Student: The target is a BON domain-containing protein from Planctomycetia.

Target sequence: MNHDSNQFDTTHSLDESSNSSNCCLATIARQRLHSSGYALLKLVQCEQKNGVIVIRGTVSSYFLKQIAQEQLRSIQGMTHIVNELVVQKEL

Starting nanobody: QVQLQESGGGLVQAGGSLRLSCAVSGITISNYDMYWYRQAPGKQRELVAIIVSSGDTDYADSAKGRFTISRDNTKNTVYLQMDNLKPEDTAVYYCNAHVGPAQYWGQGTQVTVSS

The predicted pose of the binder on its target:
């Protein structure tokens, strides 16, 4: 019954340096967005607070807004993503 | 408490059409962003279509011009109309809702497009 949840499984791994790991979440997130192949995602601001990754900036479609979030799935030490990207279709 | 149930999948010949439905309970769909994803065997799940709370829509490039996401707020149901189907559209299709930090998924419905 573990996989009856409405969320895909997120695997927690051991993190002996929680403060250090939390300080690095934004860097990992930015690196994944840069490697995504989408130019606008390279401009996205990534912040972290208490294991939460917050992404902000402007993208050209709702599809790209969701793609940004998908790039950040399963980052070790992250509890969830707050997606504050704004969609401006005239970009 | 939030439940999503997909239906409408099946076997169809290339060039055909299917309409998928996602019946939702536990939330009012017009307050949230609703998504269709698909996953073909041996491939990663991919986003297909989005309808946001305001009613605006967006699509993956592979779906544009052929697929239409819509909703009926009185039935609390999200739809995916799929036209001009191709064998590469063969996948399990999942409905998905974002409710704050949580995501809810249906069990999926199989779409098989024969050549």
């Amino acid at each position: 019954m573990n996989h009856d949840s409405n969320q895909f499984d997120t695997t927690h791994s051991l993190d002996e340096s929680s403060n250090s790991s939390n300080c690095c979440l934004a860097t990992i997130a930015r690196q994944r967005l840069h490697s995504s192949g989408y130019a606008l995602l390279k401009l996205v601001q990534c912040e972290q607070k208490n294991g939460v990754i917050v992404i902000r900036g402007t993208v050209s479609s709702y599809f790209l807004k969701q793609i940004a979030q998908e790039q950040l799935r399963s980052i070790q030490g992250m509890t969830h993503i707050v997606n504050e990207l704004v969609v401006q279709k005239e970009l | 408490q939030v439940q999503l149930q997909e239906s409408g999948g099946g076997l169809v010949q290339a060039g055909g059409s299917l309409r998928l439905s996602c019946a939702v309970s536990g939330i009012t769909i017009s307050n949230y962003d609703m998504y269709w994803y698909r996953q073909a065997p041996g491939k990663q799940r991919e986003l297909v279509a989005i309808i946001v709370s305001s009613g605006d829509t967006d699509y993956a490039d592979s779906a544009k011009g052929r697929f239409t996401i819509s909703r009926d707020n009185t039935k609390n149901t999200v739809y995916l109309q799929m036209d001009n189907l191709k064998p590469e559209d063969t996948a399990v299709y999942y409905c998905n809702a974002h409710v704050g930090p949580a995501q809810y998924w249906g069990q999926g419905t199989q779409v098989t497009v024969s050549s």

Tutor: All the structures and binding effects here are computed, and would need experiments to confirm them.

Student: What happens in the first step, with V52T and D56R in the nanobody's CDR2, numbering sequentially along each chain?

Tutor: The pair is predicted to bind worse than the starting design, which remains the incumbent. Both original residues rest against the target's helical Y62, and D56 also hydrogen-bonds to it. The variant has no reliable modelled pose. Making a greasy contact more polar could hurt, as could reversing a charge, but this step cannot separate them.

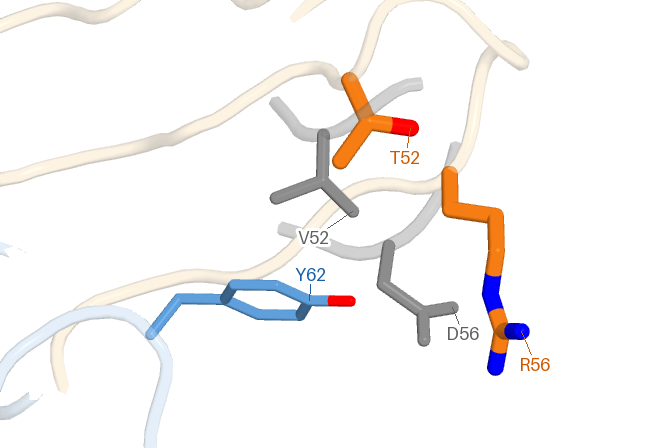
V52T and D56R beside target Y62, with old side chains in gray, new ones in orange and target residues in blue. These views use one predicted model apiece and draw its polar contacts as dashes; the description keeps to bonds found in a majority of the models.

Student: What about D56K with D58A, also in CDR2?

Tutor: Predicted binding is much weaker. The binder's D58 lies against target S61, Y62 and F63, hydrogen-bonds to the Y62 backbone and forms a salt bridge with K89. Alanine has no carboxylate for those bonds, and lysine at 56 adds a positive charge that K89 might repel. These are inferences, since the variant cannot be placed with confidence.

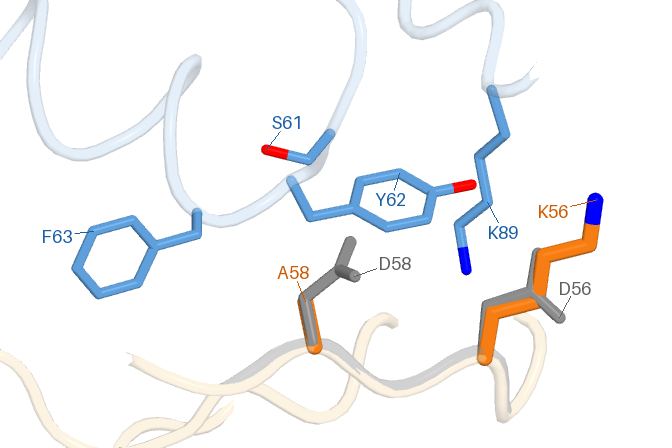
D56K and D58A laid onto the earlier pose, with target S61, Y62, F63 and K89.

Student: And D58Y alone?

Tutor: It is predicted to be severely damaging, again without a dependable pose. Here position 58 alone is responsible. A large neutral ring probably cannot replace an acid that accepts a backbone hydrogen bond and pairs with the target's K89.

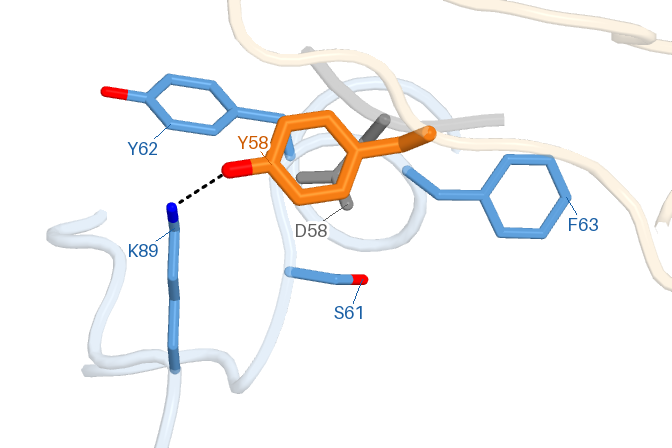
D58Y near target S61, Y62, F63 and K89.

Student: How does P101Y in CDR3 fare?

Tutor: It outperforms the starting design in silico and becomes the incumbent. The proline makes no consistent contact with the target, whereas tyrosine lies against H80 and V82 on a target strand. Its broad ring seems to add a patch of buried surface away from the helix.

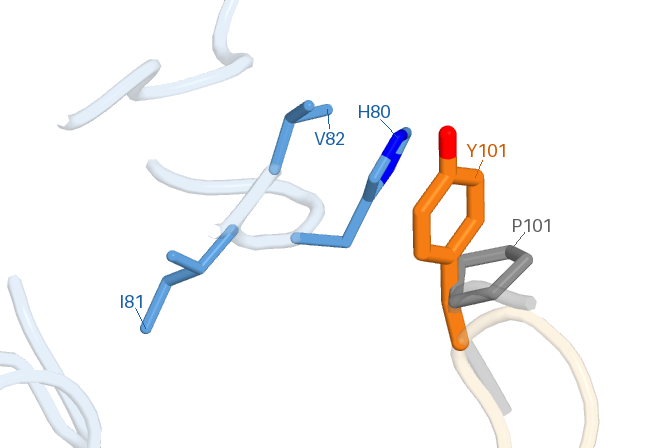
P101Y beside target H80, I81 and V82.

Student: What if that position then changes again, with Y101N?

Tutor: The variant is predicted to bind worse, so Y101 stays. Asparagine keeps the contact with target H80 but loses V82. A short polar amide is probably a poorer partner for valine than an aromatic ring is.

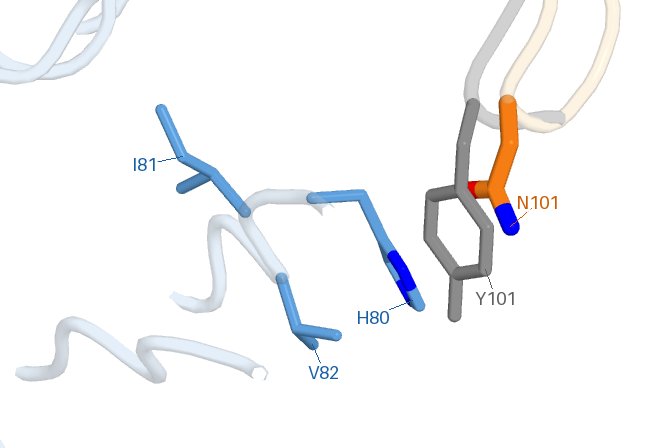
Y101N beside target H80, I81 and V82.

Student: What about H98I together with Y101P, both in CDR3?

Tutor: That combination underperforms badly in silico. The restored proline only grazes target H80, giving up the tyrosine's hold on the strand. At 98, histidine and isoleucine alike just brush target Q66 and Q69. Losing the ring is the visible cost, though H98I may contribute.

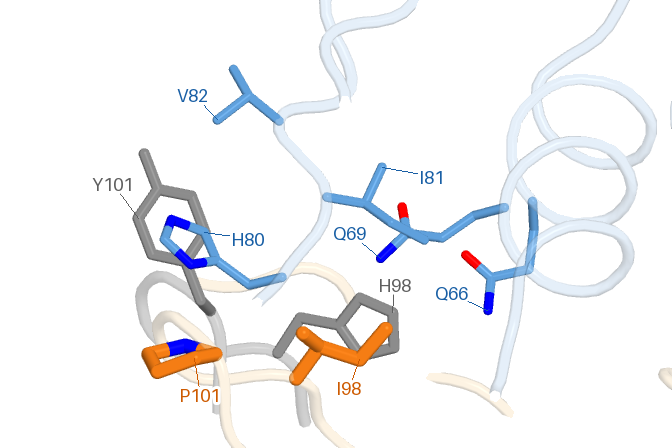
H98I and Y101P with target Q66, Q69, H80, I81 and V82.

Student: Next, Y35W in CDR1 with S54T in CDR2?

Tutor: Together they are predicted to be deleterious. The binder's Y35 sits against target Q66, and tryptophan reaches F63 as well. However, position 54 loses its faint touch on target Y62, and the salt bridge from binder D58 to target K89 disappears. The extra aromatic contact may not repay that loss, but neither mutation can be blamed individually.

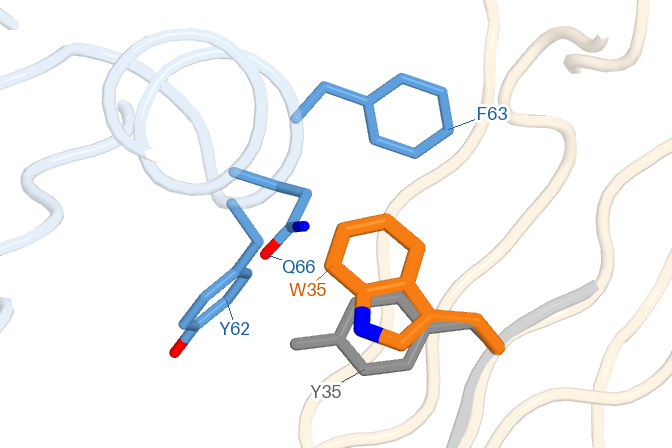
Y35W near target Y62, F63 and Q66, with the old binder laid onto the new pose.

Student: What does D56G do?

Tutor: Predicted binding is weaker than the incumbent's. Aspartate leans on target Y62, while glycine hardly reaches it. Removing the side chain takes away contact surface and may also loosen CDR2.

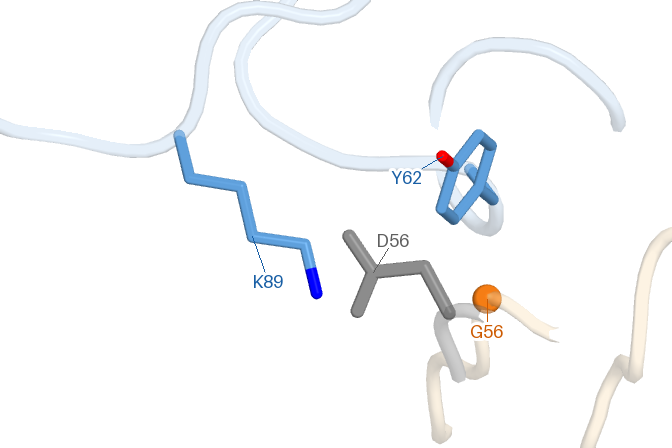
D56G with target Y62 and K89.

Student: And D56Y?

Tutor: It is predicted to bind far worse, and no trustworthy pose emerges. A ring might seem a natural partner for the target's Y62, but it may be too bulky here. Every replacement tried at 56 also removes a negative charge near target K89, which could be a shared cost.

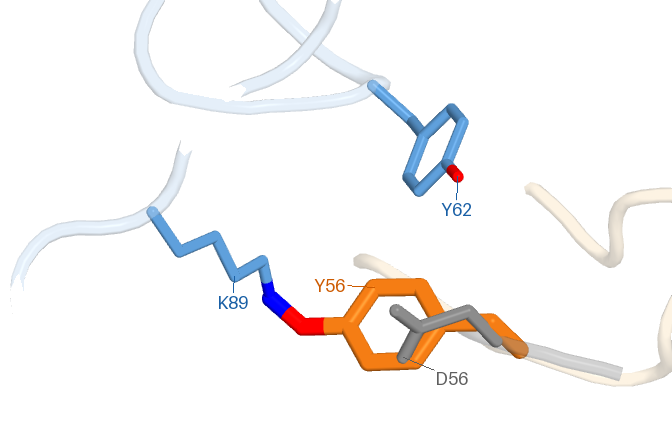
D56Y with target Y62 and K89.

Student: How about Y35N with T57G, in CDR1 and CDR2?

Tutor: The pair is predicted to be highly damaging. Asparagine keeps only a trace of the tyrosine's contact with target Q66. Glycine loses the backbone hydrogen bond that T57 makes with target K89, perhaps because the loop grows more flexible. Binder I50 also loses contact with target F63. A new hydrogen bond from binder H98 to Q66 evidently does not compensate.

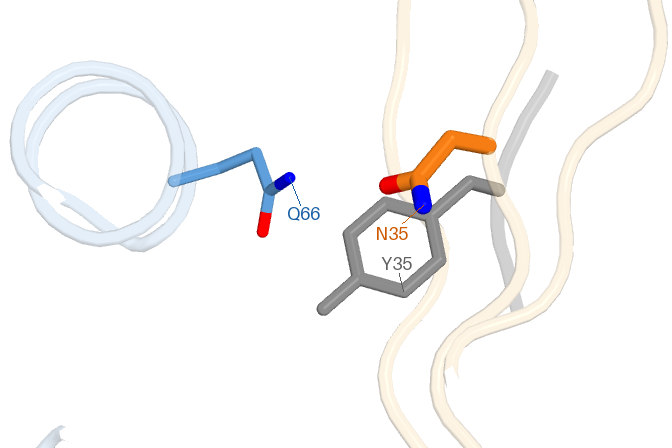
Y35N beside target Q66.

Student: What is the result for D58H?

Tutor: Predicted binding is much weaker, with the binder's placement left uncertain. Histidine can form hydrogen bonds, but it lacks the negative charge that pairs aspartate with target K89. Polarity alone seems insufficient beside S61 and Y62.

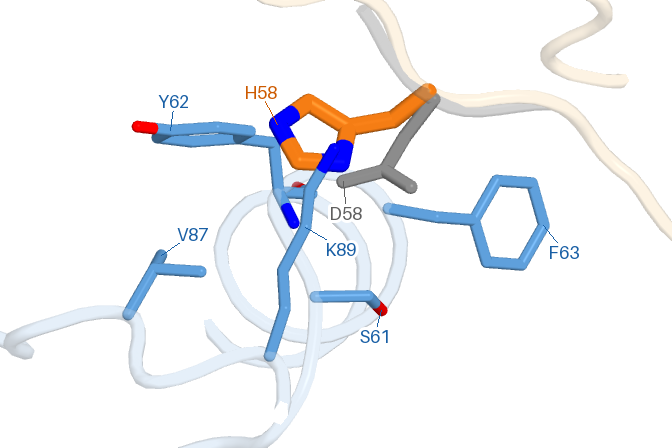
D58H laid onto the earlier pose, with target S61, Y62, F63, V87 and K89.

Student: Suppose T57E comes with D58F?

Tutor: That variant falls far short of the incumbent in silico and has no credible pose. Originally T57 holds target K89 through a backbone hydrogen bond, and D58 through charge. An acid at 57 does not rescue the design, and phenylalanine probably shares the problem of the other rings at 58, though it is not tested alone.

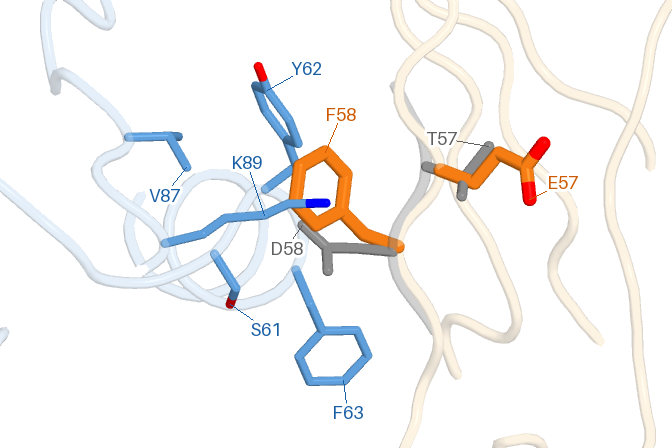
T57E and D58F laid onto the earlier pose, with target S61, Y62, F63, V87 and K89.

Student: And V52Y with T57E?

Tutor: These are predicted to be strongly deleterious, even with D58 intact. The binder's compact V52 fits against target Y62, where tyrosine could crowd it, and glutamate might disturb the backbone bond from 57 to target K89. With no settled pose, either explanation remains possible.

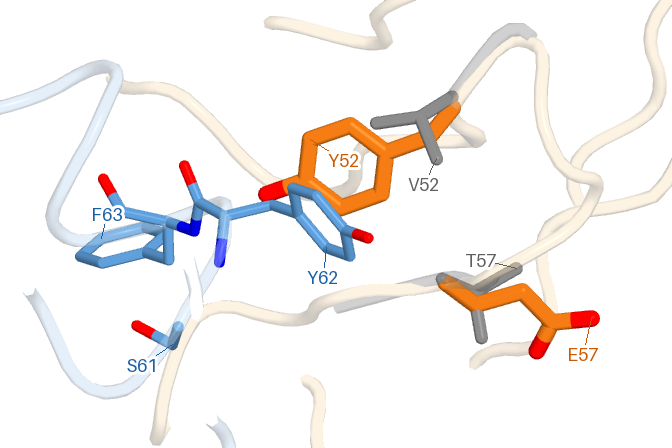
V52Y and T57E laid onto the earlier pose, with target S61, Y62 and F63.

Student: What does Y35R do in CDR1?

Tutor: It is predicted to bind worse. Arginine keeps the contact with target Q66 and hydrogen-bonds to it, but binder I50 loses its contact with target F63. Tyrosine may support the surrounding fit better than any of the replacements tried.

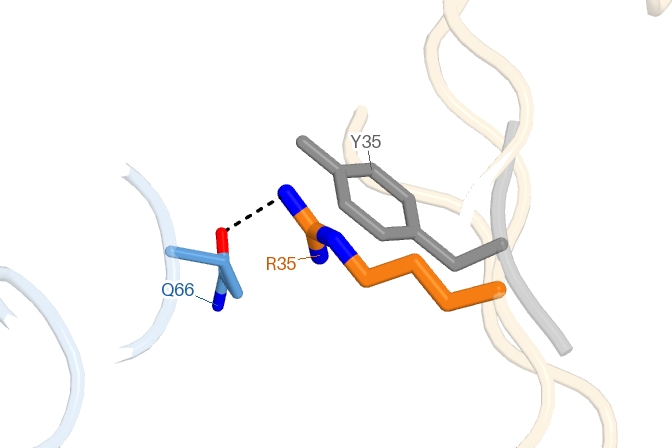
Y35R beside target Q66.

Student: How does H98D in CDR3 turn out?

Tutor: It underperforms in silico. Where histidine only skims target Q66 and Q69, aspartate gains a hydrogen bond to Q69 and a salt bridge with R73. Yet binder D58 loses its bridge to target K89, and binder Y101 loses V82. The local gains appear to come at the expense of contacts elsewhere.

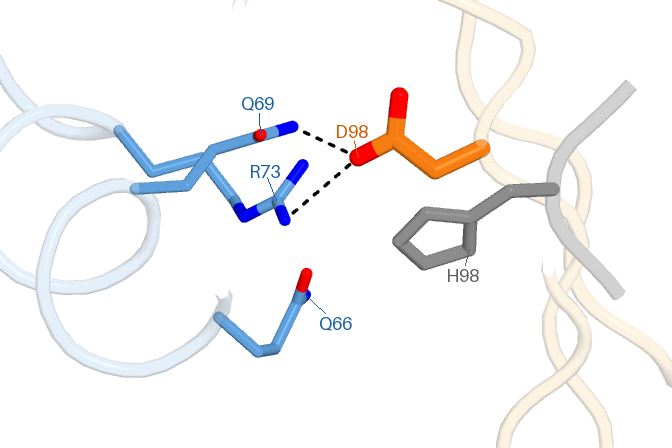
H98D with target Q66, Q69 and R73.

Student: What about I50L with D58E in CDR2?

Tutor: This pair is predicted to be beneficial, and joins Y101 in the new incumbent. Leucine covers target Y62 and F63 as isoleucine does. Glutamate keeps the contacts with S61 and Y62 and the K89 salt bridge, and now hydrogen-bonds to the backbones of both Y62 and F63. Such backbone groups near the start of a helix often welcome a carboxylate.

The pose also shifts. Binder R45 gains a salt bridge with target E70 and binder H98 a hydrogen bond to Q66, while D56 leaves Y62 and T57 loses its backbone bond to K89. Keeping the charge with longer reach plausibly helps, but the credit belongs to the pair.

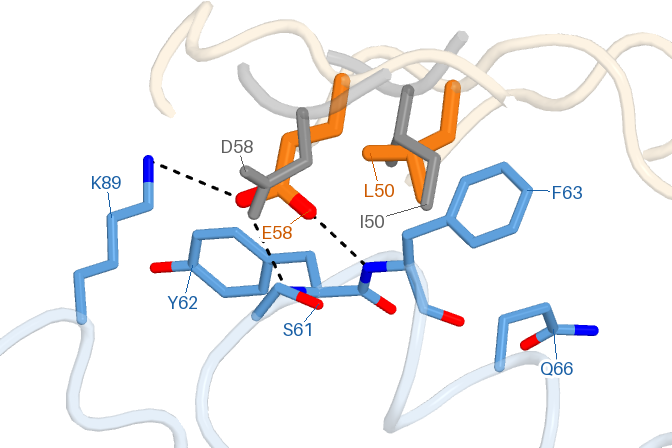
I50L and D58E with target S61, Y62, F63, Q66 and K89.

Student: And Y59F in CDR2 with H98I in CDR3?

Tutor: The variant is predicted to bind better, so both mutations are kept. Either ring at 59 makes only glancing contact with target F63. Isoleucine at 98 trades the hydrogen bond to target Q66 for close contact with Q69. In the binder's framework, R45 settles against target E70 and L47 reaches I67, while Y37 loses its hydrogen bond to E70.

A snugger fit along the helix may explain the gain, though neither mutation is isolated. H98I also appears in the earlier, poorly performing pair with Y101P, so its effect may depend on its surroundings.

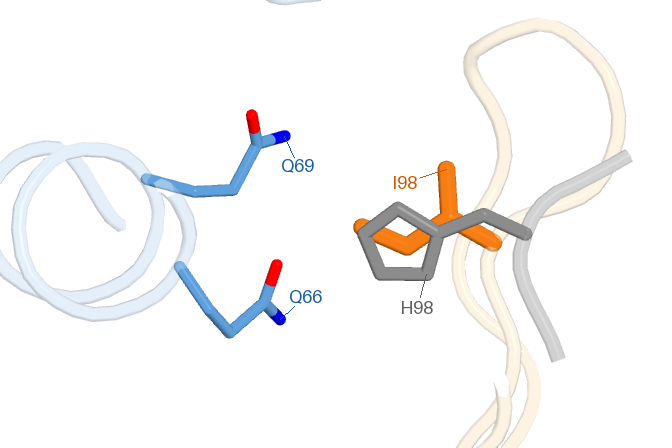
H98I beside target Q66 and Q69.

Student: Which design comes out best overall?

Tutor: This last incumbent, carrying I50L, D58E, Y59F, H98I and P101Y. It is predicted to bind far better than the start, with a confidently modelled interface.

Final nanobody: QVQLQESGGGLVQAGGSLRLSCAVSGITISNYDMYWYRQAPGKQRELVALIVSSGDTEFADSAKGRFTISRDNTKNTVYLQMDNLKPEDTAVYYCNAIVGYAQYWGQGTQVTVSS

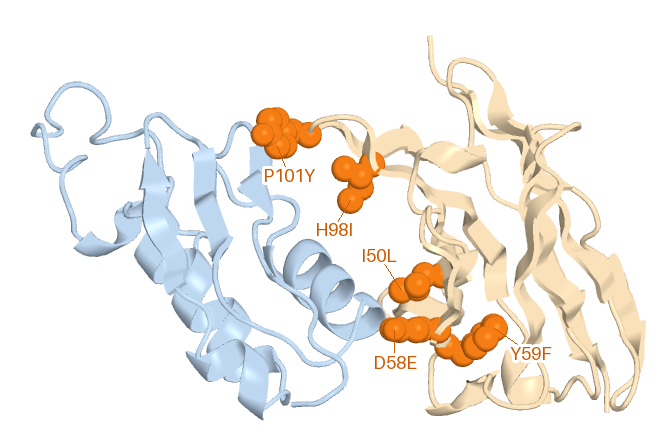
The final complex, with the target in pale blue, the binder in pale orange and side chains that differ from the start as orange spheres.

Student: So what does this target want from a binder?

Tutor: The predictions favor an acid at binder position 58, bonding to the backbone of target Y62 and F63 and pairing with K89. They favor keeping D56, which also pairs with K89 in the final model. Around these, modest hydrophobic side chains suit the helix: L47, L50, V52 and A60 together cover target Y62, F63 and I67.

Further along, binder Y35 and Y37 hydrogen-bond to target Q66, R45 pairs with E70 despite the nearby positive R73, and I98 rests against Q69. On the strand, the predictions favor an aromatic ring at binder 101 that spans target H80 and V82.

They disfavor removing the acid at 56 or 58, putting rings at either position, replacing Y35 and shrinking Y101. Changes to V52 and T57 also fare poorly, though only tested in pairs. Above all, they disfavor gaining one attractive contact at the cost of those that already hold the interface together.